# Side-chain changes in a minibinder against a response regulator receiver protein

The target is a response regulator receiver protein from Sandaracinus amylolyticus.

Target sequence: MAVSRPVELEDLPAWRAHVLVATADAAERASIADALRKDGHLVSVVEDGVELLEHLDGADPTSRAQLVLADVELDGFTGLEVLGMTDGTPGRPPIVLLSSRVDLPMRGAARQFGAAALVPKPFDIDELRLLVGSMLRPHYRSPACAA

Starting minibinder sequence: DEIVEELIKLLKEYVKDKMSDEDLEKFVDRVSEIIREALERAKISDEYRRLDFKVMMYKVFRKIRRVLKEEGVDEDDIRALFSRFIRLLARYRQ

A model of the two together, with the target as the first chain:
């Protein structure tokens, strides 16, 4: 396949994806974004629940993130509210909630609205990187191994 | 309640120049019916928490967006209305 000019992103990792990080804390947001970018992901960031909702409602499939990491404690709408608002929307990407609260009510609500995972804060950044990779990597497994 | 009244006021603002007074009245009636049906469904589900109300109202707006498209409202106006509505909804507190 011919390329008219060199593209620095041409040899991206096989599991590269667009990840949206929605957190209110600038240092946390930068730390997560930096780590995921070093893994080869395209990372978009938003600071509050209104921006998160706008992305999930307005982005076409080619621009929409393929995975969302959303803090529950966002201004405007909480991450849980956005999860509930977008529940049942075709093409909604997996949404991982980050929360300082992981009590039974929080876990129940996250399950009810279909969160892909609920990650307690504080979290290990390397564990978060692995979780993201596992959710984005297409895995083919024999049914005999899964059973 | 107050957010429902504000939504209807906002909708009128965006459509009043695009339809006759008669068509505007029919539009408001149609939108009010969508809202009433959603509120009745919420009562049946026994979910009356603030979270459930915001979720319901957002989903109601999505239905209203389809009505706006049917009425020929410009996509830029619908997008602006959406932006104003979700900011109104984001400020809603118990």
């Amino acid at each position: 396949m011919a390329v008219s000019r060199p593209v620095e992103l041409e040899d991206l990792p096989a599991w590269r994806a667009h990840v949206l990080v929605a957190t209110a804390d600038a240092a946390e947001r930068a730390s997560i974004a930096d780590a995921l970018r070093k893994d080869g992901h395209l990372v978009s960031v938003v600071e509050d629940g209104v921006e998160l909702l706008e992305h999930l409602d307005g982005a076409d499939p080619t621009s929409r993130a393929q995975l969302v990491l959303a803090d529950v404690e966002l201004d405007g709408f909480t991450g849980l509210e956005v999860l509930g608002m977008t529940d049942g929307t075709p093409g909604r990407p997996p949404i991982v909630l980050l929360s300082s609260r992981v009590d039974l009510p929080m876990r129940g609500a996250a399950r009810q609205f279909g969160a892909a995972a609920l990650v307690p804060k504080p979290f290990d950044i390397d564990e978060l990187r692995l979780l993201v990779g596992s959710m984005l990597r297409p895995h083919y497994r024999s049914p005999a191994c899964a059973a | 309640d107050e957010i429902v009244e504000e939504l209807i006021k906002l909708l009128k603002e965006y459509v009043k120049d695009k339809m006759s007074d008669e068509d505007l009245e029919k539009f408001v009636d149609r939108v009010s019916e969508i809202i009433r049906e959603a509120l009745e469904r919420a009562k049946i589900s026994d979910e009356y928490r603030r979270l459930d109300f915001k979720v319901m109202m957002y989903k109601v707006f999505r239905k209203i967006r389809r009505v706006l498209k049917e009425e020929g409202v410009d996509e830029d106006d619908i997008r602006a209305l959406f932006s104003r509505f979700i900011r109104l909804l984001a400020r809603y507190r118990q």

Every structure and binding effect described here is a computational prediction rather than a measurement.

## Around target Phe77 and Glu81

Consider p.Lys54His/p.Phe82Thr. Binder Lys54, on helix 3, touches target Phe77 and Met85 and pairs with Glu81, while binder Phe82, on helix 4, rests against target Glu54 and Asp57. Predicted affinity is raised, and this design becomes the parent, the basis for further changes. His54 keeps the nonpolar contacts, and binder Arg50 takes over the salt bridge. Thr82 withdraws a ring from an acidic surface, which may help, but neither change is tested alone.

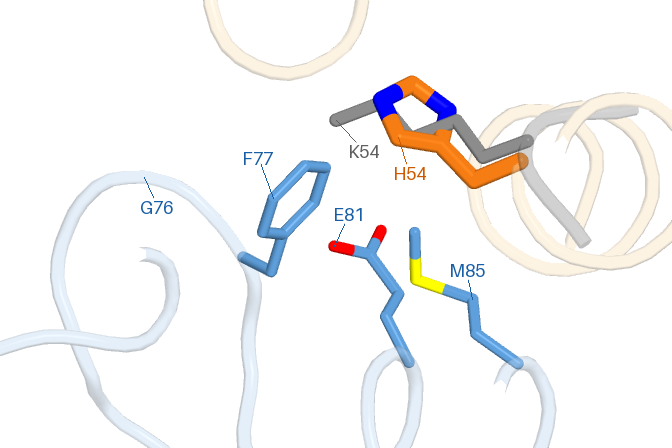
The p.Lys54His change (old side chain gray, new orange) beside target Phe77, Glu81 and Met85 (blue). Only one of the repeated predictions is pictured each time, with dashes for its possible hydrogen bonds; the text goes by what most predictions agree on, which may be fewer bonds.

The p.His54Arg change replaces the histidine lying against target Phe77 and Met85. The modelled interaction benefits, and this design becomes the parent. Arg54 touches target Phe77, pairs with Glu81 and hydrogen-bonds to the Gly76 backbone, relieving binder Arg50 of both polar roles. Arginine probably suits the site because its long, charged side chain serves all three partners.

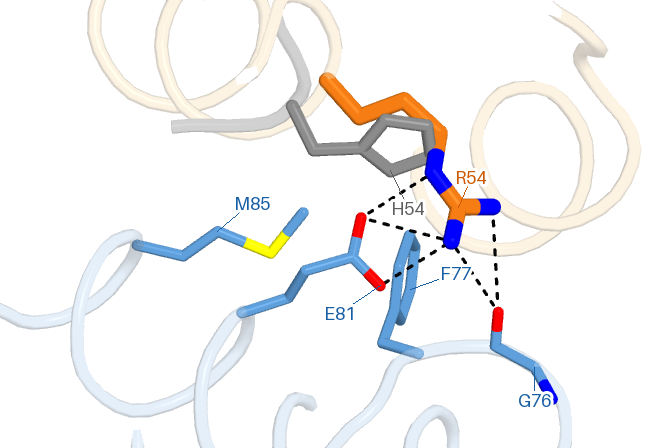
The p.His54Arg change with target Gly76, Phe77 and Glu81.

Under evaluation next is p.Leu89Glu, at a helix 4 leucine touching target Phe77. The result is a looser predicted binder than the parent. Glu89 still reaches the ring, so the likely cost is chemical: a carboxylate gives up water beside a nonpolar surface without gaining a charged partner.

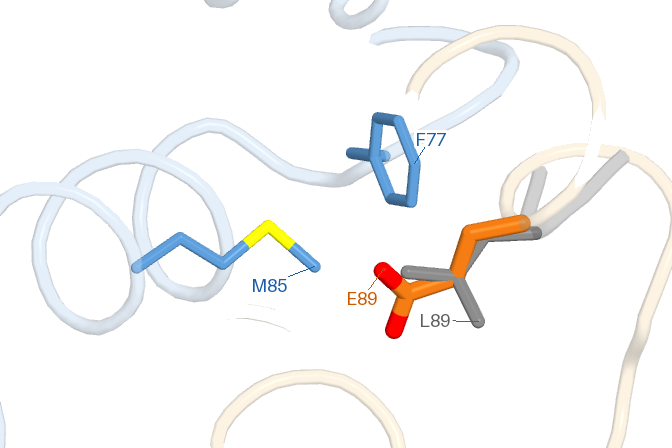
The p.Leu89Glu change with target Phe77 and Met85.

In p.Lys12Glu/p.Val31Met/p.Asp52Tyr/p.Arg54Phe, binder Lys12 and Val31 have no stable target contact, Asp52 lies near the like-charged target Glu81, and binder Arg54 engages target Gly76, Phe77 and Glu81. This design is a weaker predicted hit than the parent. Tyr52 hydrogen-bonds to target Gln112 and meets Phe113, but binder Phe54 only grazes the target. Losing the arginine's interactions plausibly outweighs any gain.

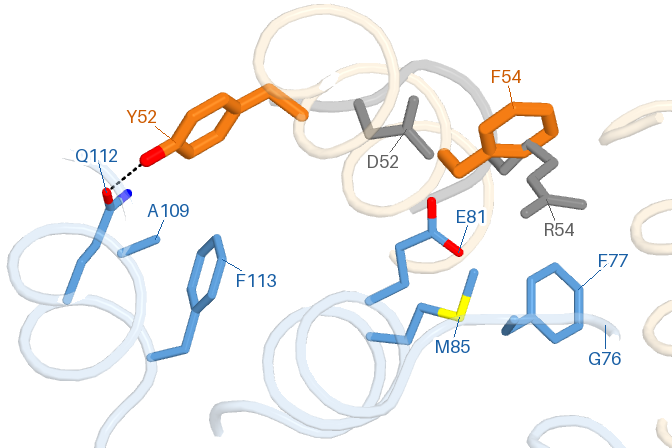
The p.Asp52Tyr/p.Arg54Phe changes with target Phe77, Glu81, Gln112 and Phe113.

## Around target Asp57 and Met85

The design p.Arg54Leu/p.Tyr58Glu/p.Arg62Met/p.Ile86Thr replaces the same arginine and its neighbours in the interface. Binder Tyr58 touches target Leu53 and Met85 and hydrogen-bonds to Asp57; binder Arg62 bonds to target Asp87 and Thr89; binder Ile86 contacts target Leu53, Glu54 and Phe77. Relative to the parent, computed binding deteriorates. The binder shifts, Leu54 retains no polar bonds, Met62 disengages and Thr86 reaches only target Phe77. Repulsion between binder Glu58 and target Asp57 probably adds to these losses.

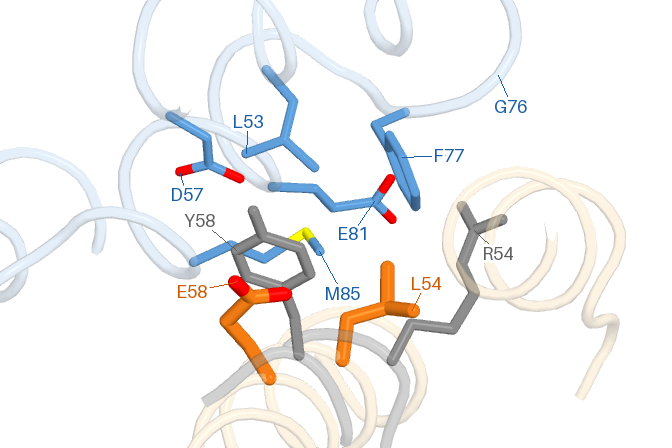
The p.Arg54Leu/p.Tyr58Glu changes with target Asp57, Phe77, Glu81 and Met85.

Alone, p.Tyr58Arg removes the tyrosine spanning target Leu53, Asp57 and Met85. It pushes predicted binding sharply downward. Arg58 forms a salt bridge with target Asp57 and still touches Met85, but loses Leu53. The site apparently needs the ring's nonpolar coverage more than a complementary charge.

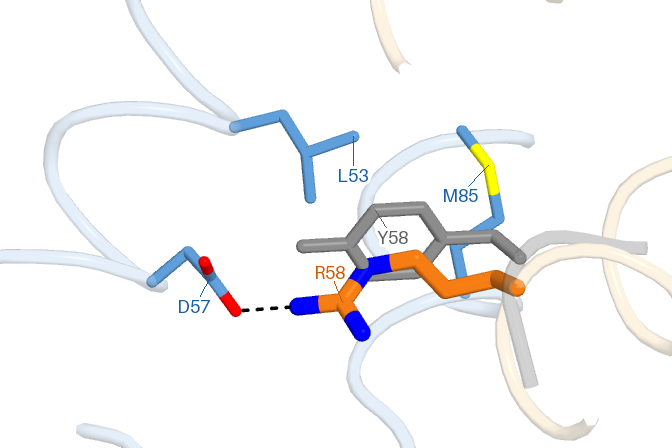
The p.Tyr58Arg change with target Leu53, Asp57 and Met85.

Consider p.Arg54Ala/p.Arg62Lys/p.Arg65Leu/p.Arg87Val, whose original arginines bond, respectively, to target Gly76 and Glu81, to Asp87 and Thr89, to Asp57, and to Glu54. Expected affinity is greatly lowered relative to the parent. Lys62 bonds to target Asp57, Met85 and Thr89, but the other replacements make little or no contact. Stripping positive charge from a face that meets an acidic surface is the likely cause, even though binder Arg93 steps in at target Glu81.

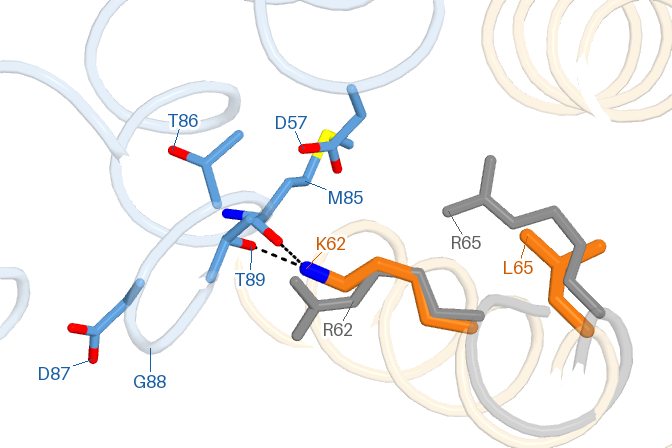
The p.Arg62Lys/p.Arg65Leu changes with target Asp57, Met85 and Thr89.

The design p.Asp52Gln/p.Lys59Pro/p.Arg62Tyr/p.Ser83Ala alters binder Asp52 near target Glu81, binder Lys59 skimming target Gly84, Met85 and Asp87, binder Arg62 at the target's Asp87–Thr89 loop, and binder Ser83, which hydrogen-bonds to target Glu54. The modelled interaction suffers badly. Pro59 brushes target Met85, and the other new residues hold no lasting contact. Proline may distort helix 3, compounding the lost hydrogen bonds, though the effects cannot be separated.

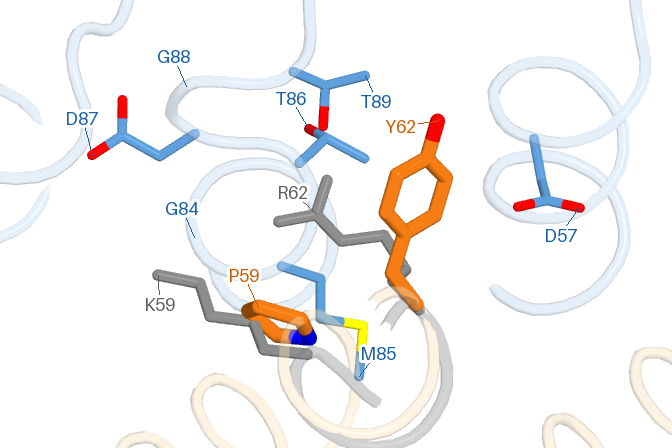
The p.Lys59Pro/p.Arg62Tyr changes with target Met85, Asp87 and Thr89.

With p.Val55Ala/p.Tyr58Arg, the changes fall on binder Val55, against target Glu81, Gly84 and Met85, and on the tyrosine covering target Leu53. The result is a much looser predicted binder than the parent. Ala55 keeps only target Met85. Arg58 bonds to target Asp57, Met85 and Thr89, while binder Arg62 loses its loop bonds and Arg65 its salt bridge. The new arginine seems to compete with its neighbours while again leaving target Leu53 without a ring.

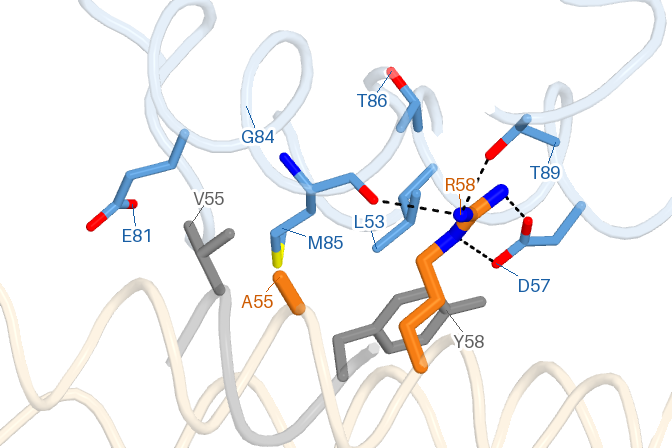
The p.Val55Ala/p.Tyr58Arg changes with target Leu53, Asp57, Met85 and Thr89.

In p.Asp52Arg/p.Tyr58Trp/p.Ile86Asn/p.Ala90Leu, the original residues respectively face target Glu81; Leu53, Asp57 and Met85; Leu53, Glu54 and Phe77; and Phe77 alone. This design is a far weaker predicted hit than the parent. Arg52 bonds to target Gln112 and binder Leu90 adds target Gly76, but binder Trp58 lacks the hydrogen bond to target Asp57, and binder Asn86 retains only target Phe77. The missing hydroxyl and the polar amide in a nonpolar site may both contribute.

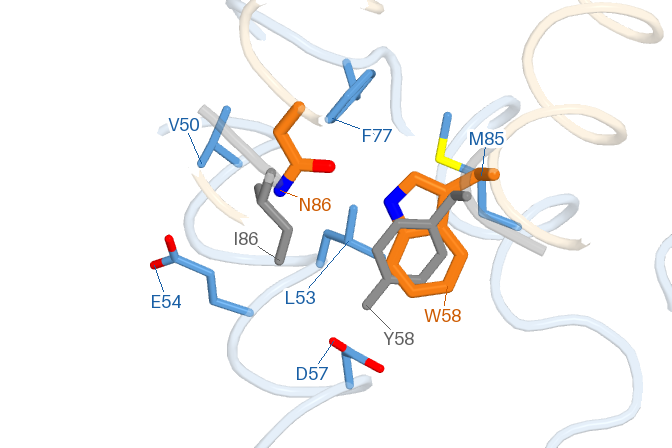
The p.Tyr58Trp/p.Ile86Asn changes with target Leu53, Glu54, Asp57 and Phe77.

## Along the target helix bearing Leu53 and Glu54

The p.Ser83Glu change replaces the serine that hydrogen-bonds to target Glu54. Predicted binding persists essentially unchanged, and the parent is retained. Glu83 scarcely reaches that glutamate, which suggests that the bond contributes little and that the like charges can avoid each other.

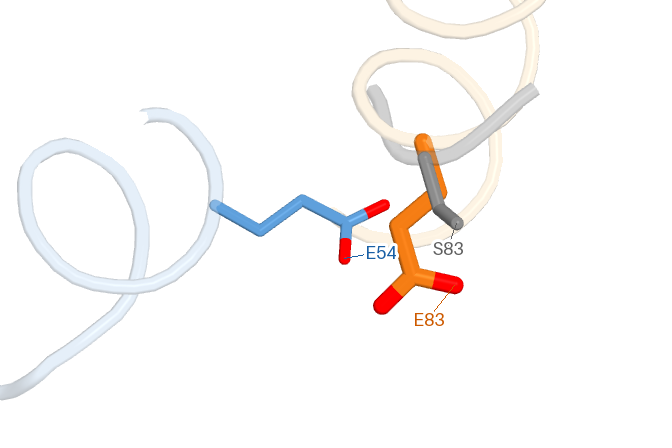
The p.Ser83Glu change with target Glu54.

The design p.Val55Asn/p.Ile86Val alters the valine over target Glu81, Gly84 and Met85 and the isoleucine over target Leu53, Glu54 and Phe77. The pair pushes computed binding downward. Binder Asn55 loses target Glu81, and binder Val86 loses target Glu54. Added polarity at one site, reduced reach at the other, or both, could loosen the fit.

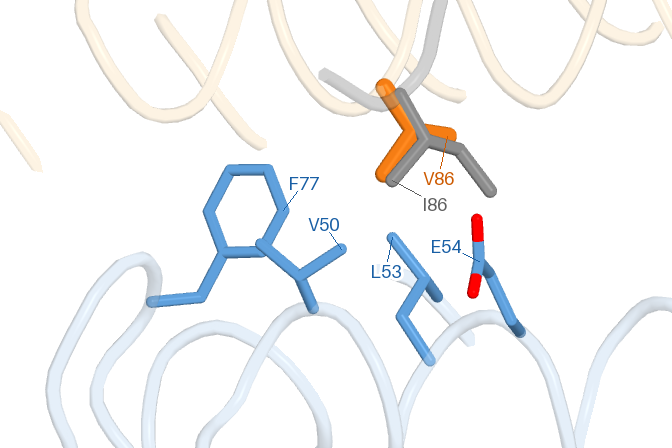
The p.Ile86Val change with target Leu53, Glu54 and Phe77.

Consider p.Tyr58Val/p.Arg87Met. The tyrosine spans target Leu53, Asp57 and Met85, and the arginine touches target Val50 and pairs with Glu54. Predicted affinity is lowered steeply relative to the parent. The variant cannot be placed reliably on the target, so no new contacts explain the result, although it agrees with the other replacements of binder Tyr58.

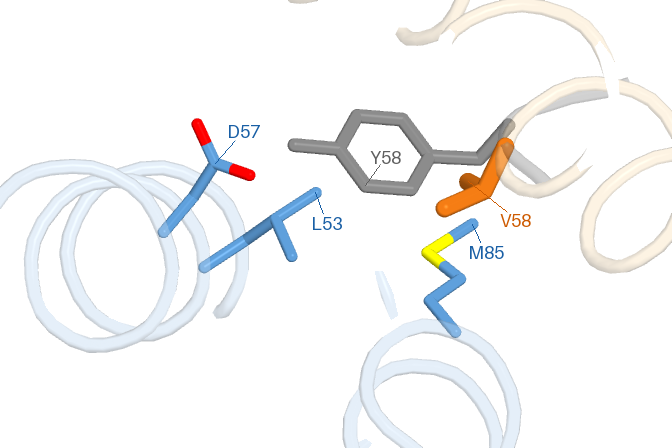
The p.Tyr58Val change, laid onto the parent's pose, with target Leu53, Asp57 and Met85.

## The flanks of binder helix 3

In p.Arg50Glu/p.Arg65Phe, the first arginine only brushes target Gln112, whereas the second forms a salt bridge with target Asp57. The modelled interaction suffers. Glu50 grazes target Pro105, binder Phe65 finds no stable partner, and binder Arg62 leaves its loop contacts for target Asp57. That rearrangement and the reduced positive charge are both plausible causes.

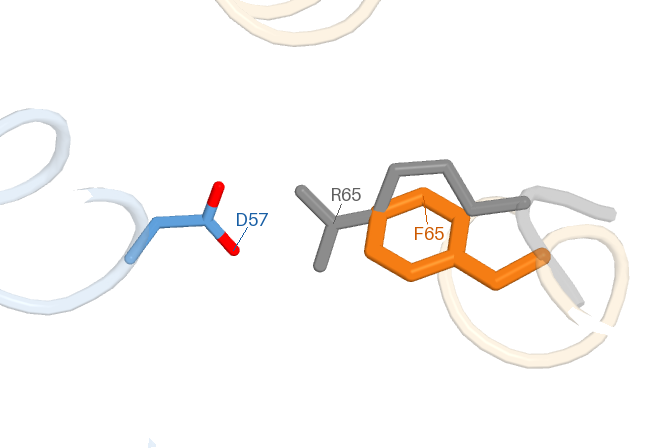
The p.Arg65Phe change with target Asp57.

Under evaluation next is p.Glu6Gly/p.Leu51Phe/p.Asp52Tyr/p.Glu70Arg. In the parent, Glu6, Leu51 and Glu70 make no persistent target contact, and Asp52 sits near the like charge of target Glu81. The result is a tighter predicted binder, and it becomes the parent. Phe51 nestles among target Leu80, Glu81, Ala109 and Phe113, while binder Tyr52 bonds to target Gln112 and leans on Phe113. Nearby, binder Glu47 pairs with target Arg101, and binder Tyr48 engages target Asp103 and Pro105. The rings probably extend the nonpolar interface while a repulsion disappears, but no single change can be credited.

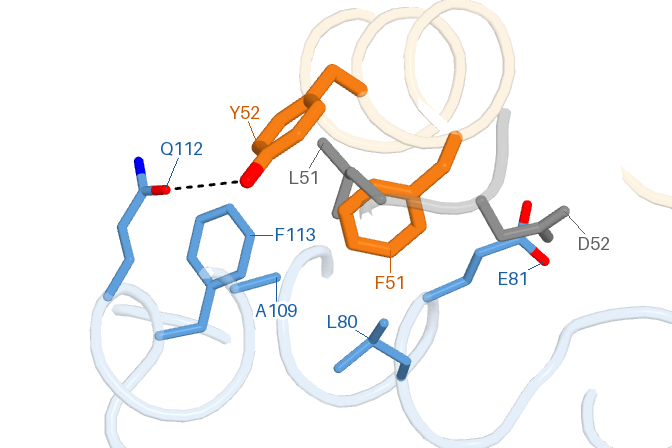
The p.Leu51Phe/p.Asp52Tyr changes, with the old binder laid onto the new pose, beside target Leu80, Glu81, Ala109, Gln112 and Phe113.

## The interface as a whole

This last design is the best overall and is predicted to bind far better than the starting minibinder. It carries p.Glu6Gly/p.Leu51Phe/p.Asp52Tyr/p.Lys54Arg/p.Glu70Arg/p.Phe82Thr.

Final sequence: DEIVEGLIKLLKEYVKDKMSDEDLEKFVDRVSEIIREALERAKISDEYRRFYFRVMMYKVFRKIRRVLKREGVDEDDIRALTSRFIRLLARYRQ

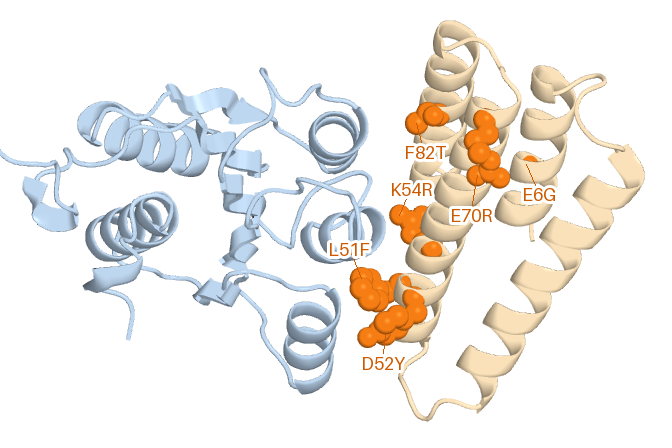
The final complex, with the target pale blue, the binder pale orange and side chains that differ from the start as orange spheres.

The predictions favor a binder whose helices 3 and 4 cover the target's nonpolar surface and meet the surrounding acids with positive charge. Single changes support arginine at binder position 54, facing target Gly76, Phe77 and Glu81; tyrosine at 58, facing target Leu53, Asp57 and Met85; and leucine over glutamate at 89. Combined changes suggest, less firmly, aromatic residues at binder positions 51 and 52, valine at 55, isoleucine at 86, and arginines at 62, 65 and 87. Binder position 83 tolerates glutamate.

The predictions disfavor replacing binder Tyr58, placing acids against target Asp57 or Phe77, making the nonpolar contacts smaller or more polar, removing the interfacial arginines and, probably, introducing proline into helix 3.